The site on this acyl carrier protein from an unclassified Streptomyces poses a problem of mixed chemistry. Leucine, methionine and valine side chains offer greasy surface to bury, but they lie among serines, threonines and loop backbone whose polar groups need partners once water is displaced. The binder is a helical minibinder of 94 residues. Every structure and every effect on binding described here is a computed prediction, not a measurement.

Target: MSADTTTRIETEVLGFVKERTGLELGAADDLFATGAVTSLFAMHLVTHVEQTYGVSVTGSLLKLDNFRSASAVAALVTTLRQEP

Starting binder: MIYTEKDRENLKIILKKLKKMLKKEKNPVKKFILTIFTDDTKFFIKNKLTLQELKDDFKEFDEVAQKGSNTKELKKASRKIYKLMEKEIDKLLN

Folding the sequences together gives this model.
């Protein structure tokens, strides 16, 4: 269950990356390592994640490491959706 | 707009200001924005892009934040940092 949700989020993030940049990356690949990613892409990624998954990324969670890869985004979303 | 050596000099001034702000900043949301602006400015220097293009890029960053973010803190930090950088860049463009 959790693994299926993680993979779905990763696939959706990679689809967004391909749509915006043309890059076909793996889930663990560094989204910012190629130098083709701009500040505008980073902001688009943050807002896409917030809107798609109904989350708000605030405070210390708003850091590049959490958006560094599709896997990092999936972990972030899982954390933000975690029930008490 | 045609790239000149003045663009390179002015971009280095902006980079220095961003690095100084980032070093002093403790707020994670502002650090996120400053880190991105710093990296973007380094990219513009490396790729010989203009100071005006950097200003436009920062403006679009802020516009995306205002229209798309669910987070008032991110919107507020983005607008504040963008307006400061807009002012600093305008001094160099004039």
């Amino acid at each position: 269950m959790s693994a299926d949700t993680t993979t779905r989020i990763e696939t959706e993030v990679l689809g967004f990356v391909k749509e915006r940049t043309g890059l076909e990356l793996g889930a663990a690949d560094d989204l910012f390592a190629t130098g083709a990613v701009t500040s505008l892409f980073a902001m688009h990624l943050v807002t896409h994640v917030e809107q798609t998954y109904g989350v708000s990324v605030t405070g210390s969670l708003l850091k590049l490491d959490n958006f560094r890869s599709a896997s990092a985004v999936a972990a972030l979303v899982t954390t933000l959706r975690q029930e008490p | 707009m045609i790239y000149t050596e003045k663009d390179r000099e002015n971009l280095k001034i902006i980079l220095k200001k961003l690095k100084k702000m980032l070093k002093k900043e403790k707020n994670p949301v502002k650090k996120f924005i400053l880190t991105i602006f710093t990296d973007d400015t380094k990219f513009f220097i490396k790729n010989k892009l203009t100071l005006q293009e950097l200003k436009d890029d920062f403006k679009e960053f802020d516009e995306v934040a205002q229209k798309g973010s669910n987070t008032k803190e991110l919107k507020k930090a983005s607008r504040k940092i963008y307006k400061l950088m807009e002012k600093e860049i305008d001094k160099l463009l004039n």

At the start, the binder's helix 2 places P28 and V29 against the target loop around G59, and F32 against target V46, L62, K63 and L64. Binder F61, V64 and A65 in helix 3, with L74 in helix 4, surround target M43, while the loop between these helices hydrogen-bonds to target E50. Each mutant is compared with the template, meaning the best design so far.

## Positions 1 and 57

The first mutant changes M to S at position 1 and D to E at position 57, and is computed to be favorable. Binder residue 1 has no lasting contact in either form. In helix 3, D57 only grazes target S39 and L40, whereas E57 hydrogen-bonds to target T38 and the backbone of L40. The extra methylene plausibly brings the carboxylate within reach, although the substitutions are not tested separately. Both enter the template.

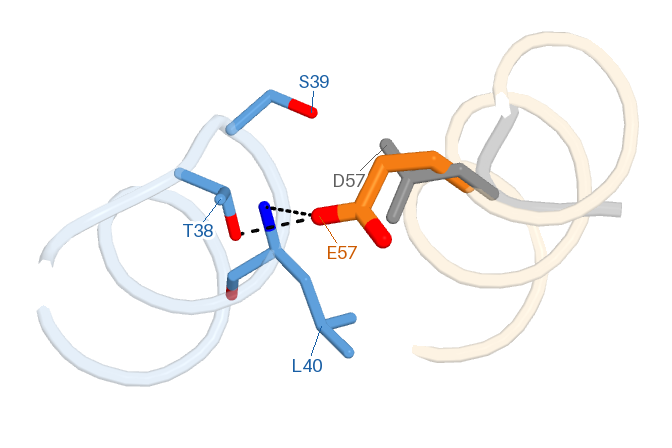
D to E at binder position 57 beside target T38, S39 and L40, with the old side chain gray, the new one orange and target residues blue. Only one of the repeated predictions is pictured each time, with dashes for its possible hydrogen bonds; the text follows the consensus of the predictions, so the two can differ.

## Positions 61 and 68

Changing F to L at position 61 and G to E at position 68 is computed to be about neutral. Binder L61 still covers target M43, exchanging S39 for L40 as its other partner. Binder E68 keeps the backbone hydrogen bond to target Q51 and adds one to T47, but binder L74 loses touch with target M43. Gains and losses may cancel, and the template stays as it is.

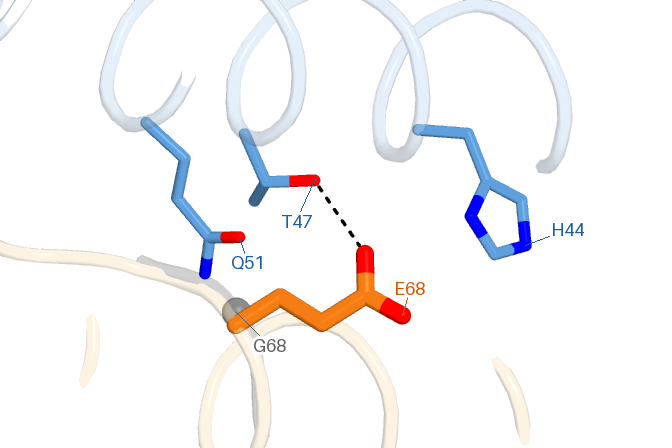
G to E at binder position 68, with target H44, T47 and Q51.

## Positions 28 and 64

P to K at position 28, together with V to H at position 64, is computed to be strongly unfavorable. In the template, binder P28 rests on target G59 and S60, and binder V64 on target L40, M43 and H44. The mutant cannot be placed reliably, so there are no new contacts to read. A polar imidazole may suit that largely greasy patch poorly, but the lysine could equally be responsible.

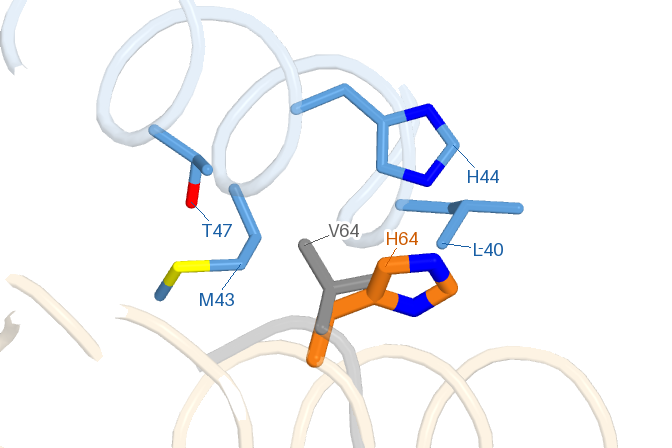
V to H at binder position 64, with target L40, M43, H44 and T47.

## Position 39

On its own, D to S at position 39 is computed to be unfavorable. Binder D39, in helix 2, merely brushes target L64, and the serine makes no persistent contact. So small a change in contacts does not explain the result, and the aspartate stays.

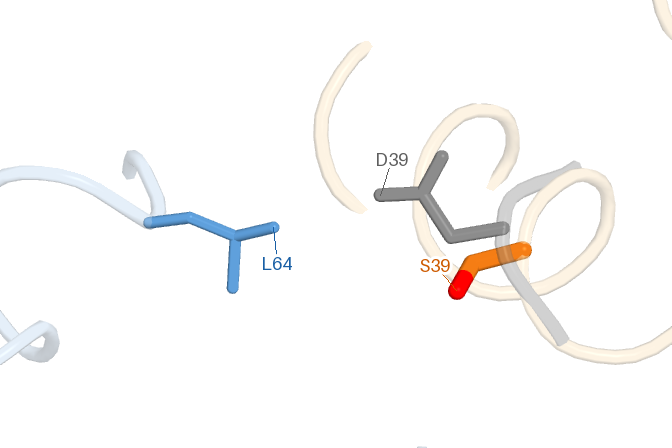
D to S at binder position 39, with target L64.

## Positions 32 and 57

Next come F to Y at position 32 and E to R at position 57, a pair computed to be unfavorable. Binder Y32 retains target L62, K63 and L64 but loses V46, perhaps because a hydroxyl is awkward in this hydrophobic recess. Binder R57 forfeits the glutamate's hydrogen bonds to target T38 and L40; arginine cannot replace a carboxylate as an acceptor. Either loss could matter.

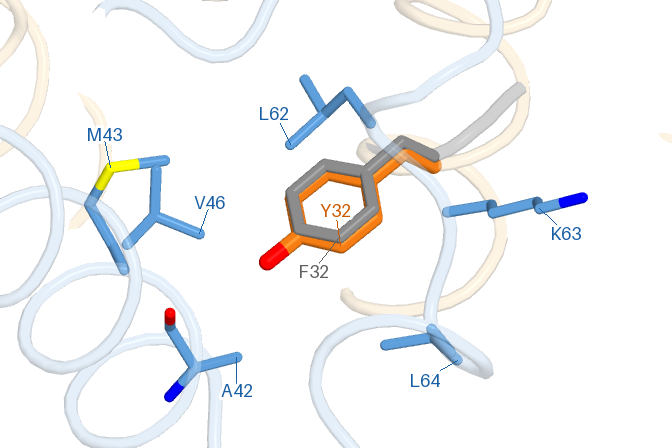
F to Y at binder position 32, with target A42, M43, V46, L62, K63 and L64.

## Positions 28 and 61

The mutant with P to D at position 28 and F to Y at position 61 is computed to be unfavorable. Binder D28 touches target S60 but not G59. Binder Y61 moves off target S39 and M43 onto L40, and binder I36 leaves target L64. Uncovering part of the methionine is a possible cost, though neither substitution is isolated.

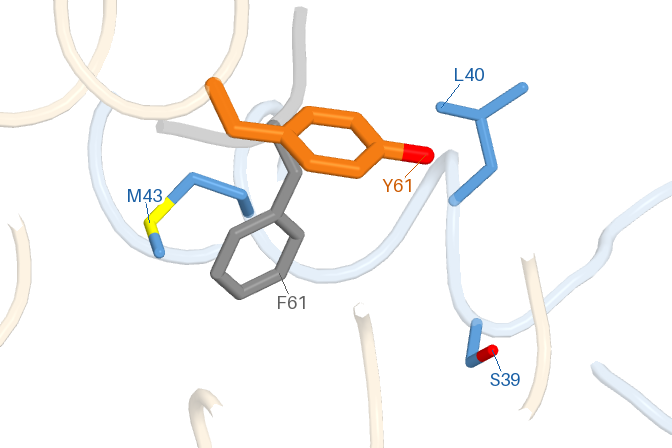
F to Y at binder position 61, with target S39, L40 and M43.

## Positions 61 and 70

Pairing F to Y at position 61 with N to A at position 70 is also computed to be unfavorable. This time binder Y61 keeps target M43 and hydrogen-bonds to the backbone of S39 and L40, so uncovering the methionine cannot be a general explanation. Binder A70 preserves its backbone bond to target E50 but, lacking an amide side chain, loses the bonds to Q51 and the V55 backbone. Binder G68 also releases target Q51, suggesting a looser hold around the loop.

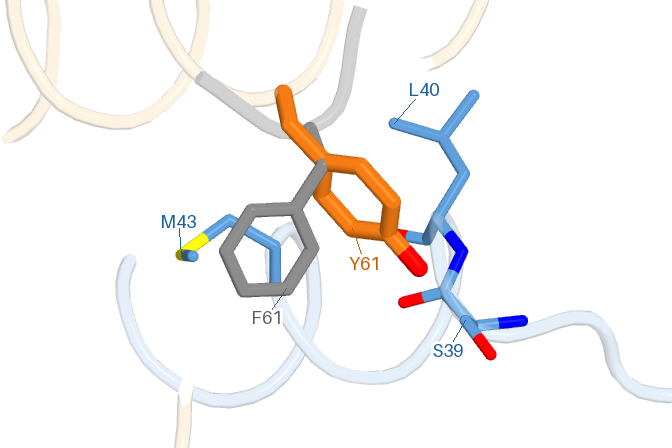
F to Y at binder position 61 in this mutant, with target S39, L40 and M43.

## Positions 28 and 52

With P to D at position 28 and Q to K at position 52, the effect is computed to be highly unfavorable. No dependable binding arrangement emerges. Binder Q52, in helix 3, has no regular partner on the target in the template, so contacts cannot show why this combination fares so poorly.

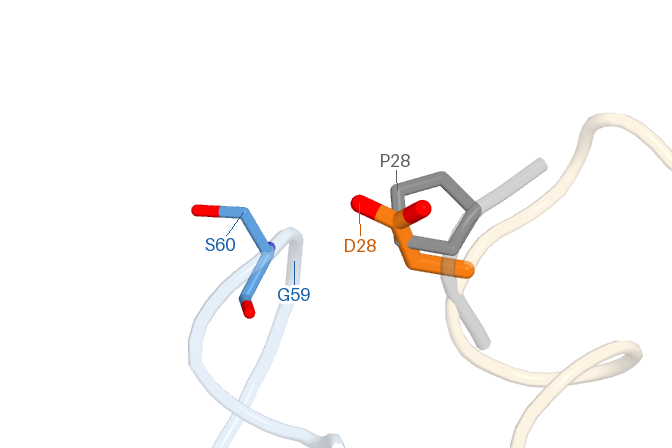
P to D at binder position 28, with target G59 and S60.

## Positions 40 and 73

Substituting D to W at position 40 and E to R at position 73 is computed to be unfavorable. Binder W40 lies against target T38 and S39 but gives up the aspartate's hydrogen bond to S39. Binder residue 73 goes from skimming target G59 to no sustained contact. The likelier cost is trading a hydrogen bond for bulk on a polar surface.

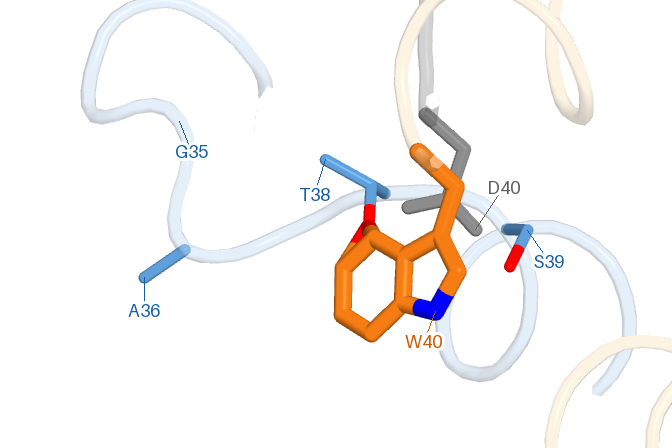
D to W at binder position 40, with target G35, A36, T38 and S39.

## Positions 32 and 60

F to M at position 32 arrives with E to L at position 60, and the result is computed to be unfavorable. Binder L60 contacts target L40, as the glutamate does. Binder M32, like the earlier tyrosine, keeps target L62, K63 and L64 but misses V46. The repeated loss suggests that phenylalanine fits this recess best, although both replacements come with another substitution.

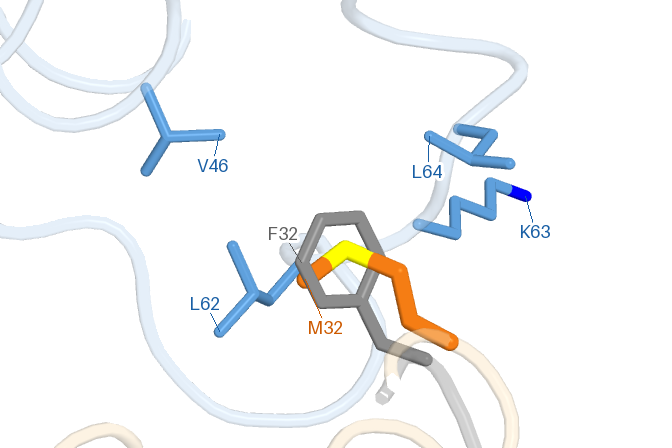
F to M at binder position 32, with target V46, L62, K63 and L64.

## Positions 28 and 64

Combining P to D at position 28 with V to I at position 64 is computed to be strongly favorable. Binder D28 keeps proline's contacts with target G59 and S60 and adds a hydrogen bond to the S60 backbone. Binder I64 meets the same target L40, M43 and H44 as valine, presumably filling the space more fully.

Other contacts shift too. Binder D39 now hydrogen-bonds to target S39, binder D40 engages the backbone of target S39 and L40, and binder F43 settles on target T38, while binder N70 loses its bond to target V55. Since D28 also occurs in unfavorable mutants, isoleucine is the tempting explanation, but only the pair is shown to help. Both join the template.

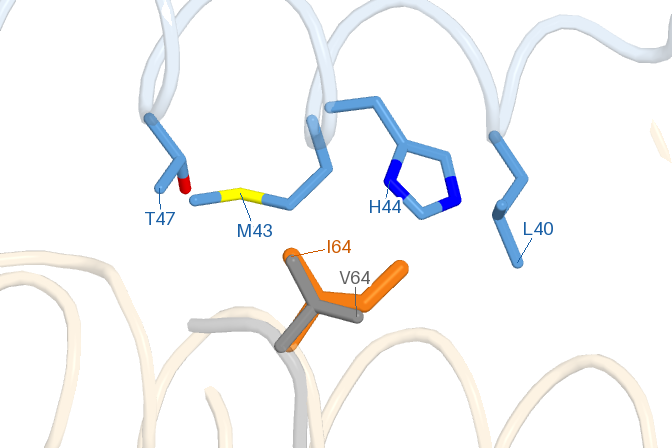
V to I at binder position 64, with target L40, M43, H44 and T47.

## Positions 40 and 69

On this template, D to F at position 40 plus S to R at position 69 is computed to be very unfavorable. The model finds no convincing placement for the mutant. Binder S69 only skirts target M43, T47 and E50, whereas binder D40 bonds to the backbone of target S39 and L40, which a phenyl ring cannot do. That loss is a reasonable suspect, though arginine may contribute.

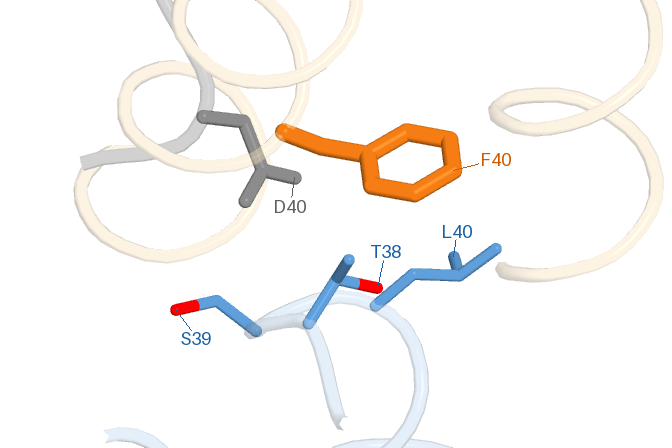
D to F at binder position 40, with target T38, S39 and L40.

## Positions 35 and 65

A markedly unfavorable effect is computed for T to V at position 35 with A to Y at position 65. The complex again has no trustworthy geometry. In the template, binder T35 hardly reaches target L64, but binder A65 sits directly against target M43. There may be no room for a tyrosine ring where a methyl group already makes contact.

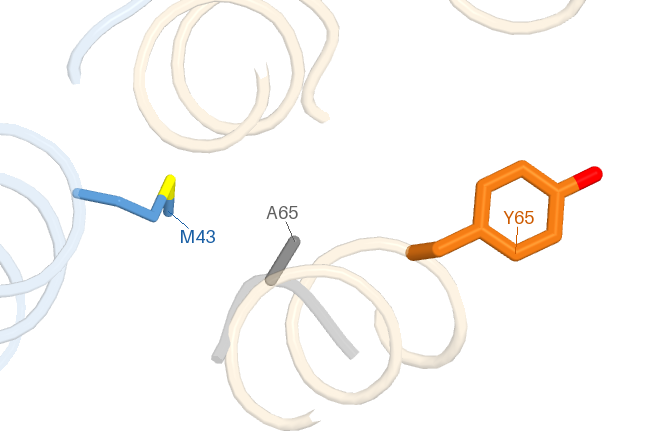
A to Y at binder position 65, with target M43 and the mutant overlaid on the template's pose.

## Position 79

The single substitution R to K at position 79 is computed to be favorable. Neither side chain, in the binder's helix 4, holds a contact with the target. Elsewhere, binder N70 regains its hydrogen bond to the target V55 backbone, and binder L74 gains target L62. The effect may be indirect, and the contacts do not reveal how it arises. K79 is carried forward.

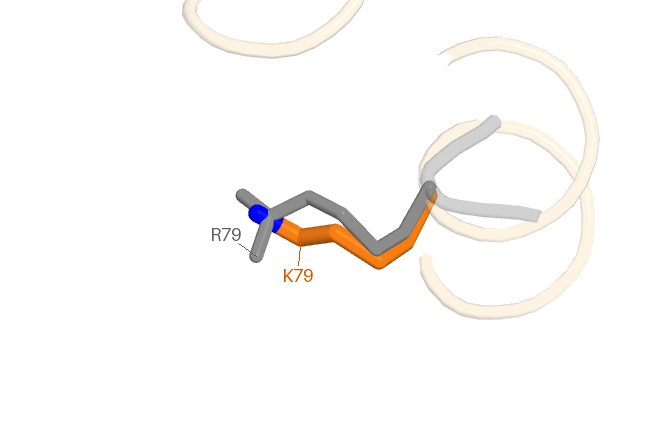
R to K at binder position 79, with no target residue near enough to draw.

## Position 39

D to H at position 39, made alone, is computed to be strongly unfavorable. Binder D39 hydrogen-bonds to target S39 in this template, and histidine keeps no stable contact. Losing that bond probably contributes. However, serine is unfavorable here even before the bond forms, so the aspartate's charge or its role within the binder may matter as well.

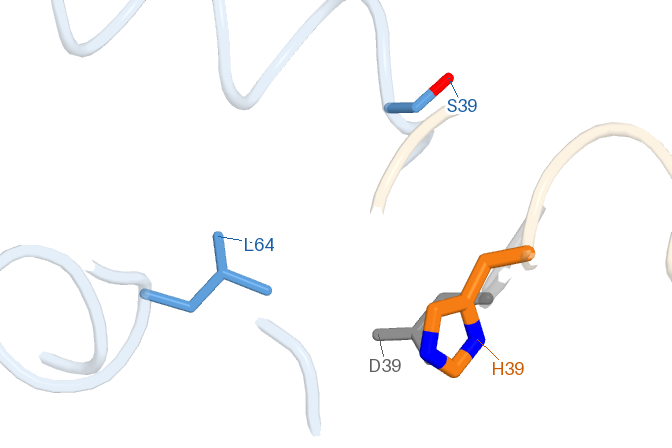
D to H at binder position 39, with target S39 and L64.

## Positions 36 and 57

Together, I to K at position 36 and E to D at position 57 are computed to be sharply unfavorable. Binder K36 still touches target S39 but brings a charge near hydrophobic surface. The shorter binder D57 loses the bond to target T38, echoing the starting design. Binder F32 also slips off target V46 and K63, and binder D28 loses its bond to target S60, so the disturbance seems to spread along helix 2.

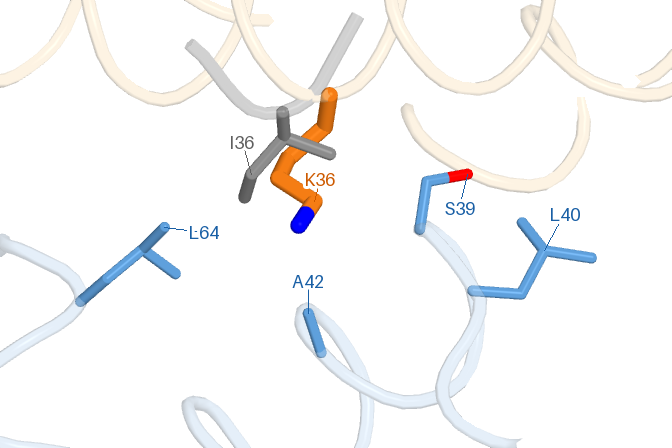
I to K at binder position 36, with target S39, L40, A42 and L64.

## Position 40

By itself, D to F at position 40 is computed to be strongly unfavorable. Binder F40 leans on target S39 and L40 without the aspartate's hydrogen bonds to their backbone. Binder D39, F43 and F32 lose target S39, T38 and V46, respectively. Target S39 and L40 begin a helix, where free backbone NH groups typically welcome a carboxylate. An aromatic ring would cover them without satisfying them, an inference that also fits the tryptophan mutant.

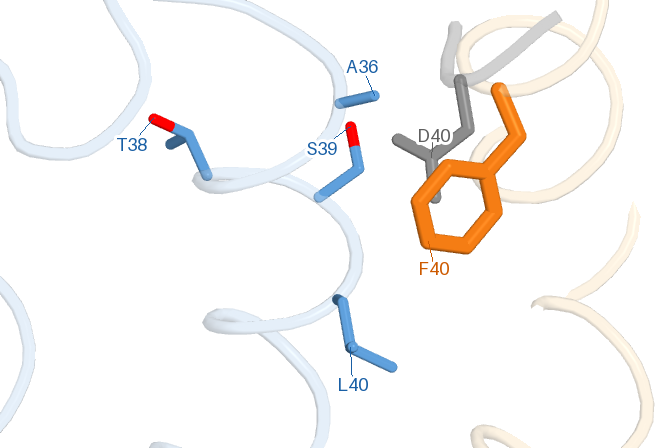
D to F at binder position 40, with target A36, T38, S39 and L40.

## What this target wants

The best design carries M to S at position 1, P to D at position 28, D to E at position 57, V to I at position 64 and R to K at position 79. Its predicted binding is far better than that of the starting binder, and its interface is modelled with confidence.

Final binder: SIYTEKDRENLKIILKKLKKMLKKEKNDVKKFILTIFTDDTKFFIKNKLTLQELKDEFKEFDEIAQKGSNTKELKKASKKIYKLMEKEIDKLLN

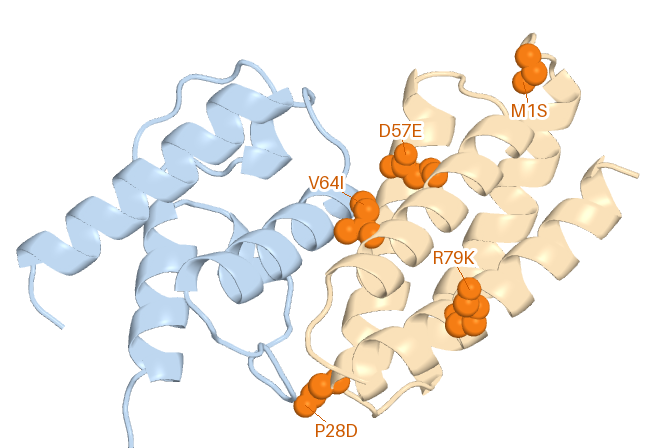
The final complex, with the target pale blue, the binder pale orange and side chains that differ from the start shown as orange spheres.

The predictions favor a closely fitted hydrophobic center. Binder F61, I64, A65 and L74 enclose target M43, with isoleucine at position 64 and apparently something small at position 65. Binder F32 reaches the recess formed by target V46, L62 and K63.

Around target T38, S39 and L40, the predictions favor carboxylates of the right length: binder D39, D40 and E57. Across the site, binder N70 supplies an amide for the target V55 backbone, and binder D28 bonds to the target S60 backbone, though D28 is favorable only in the company of I64.

The clearest things to avoid are phenylalanine at binder position 40 and serine or histidine at position 39, each computed to be unfavorable on its own. Paired substitutions argue more tentatively against replacing binder F32 or E57, and against lysine at position 36, histidine at 64, tyrosine at 61 or 65, and alanine at 70.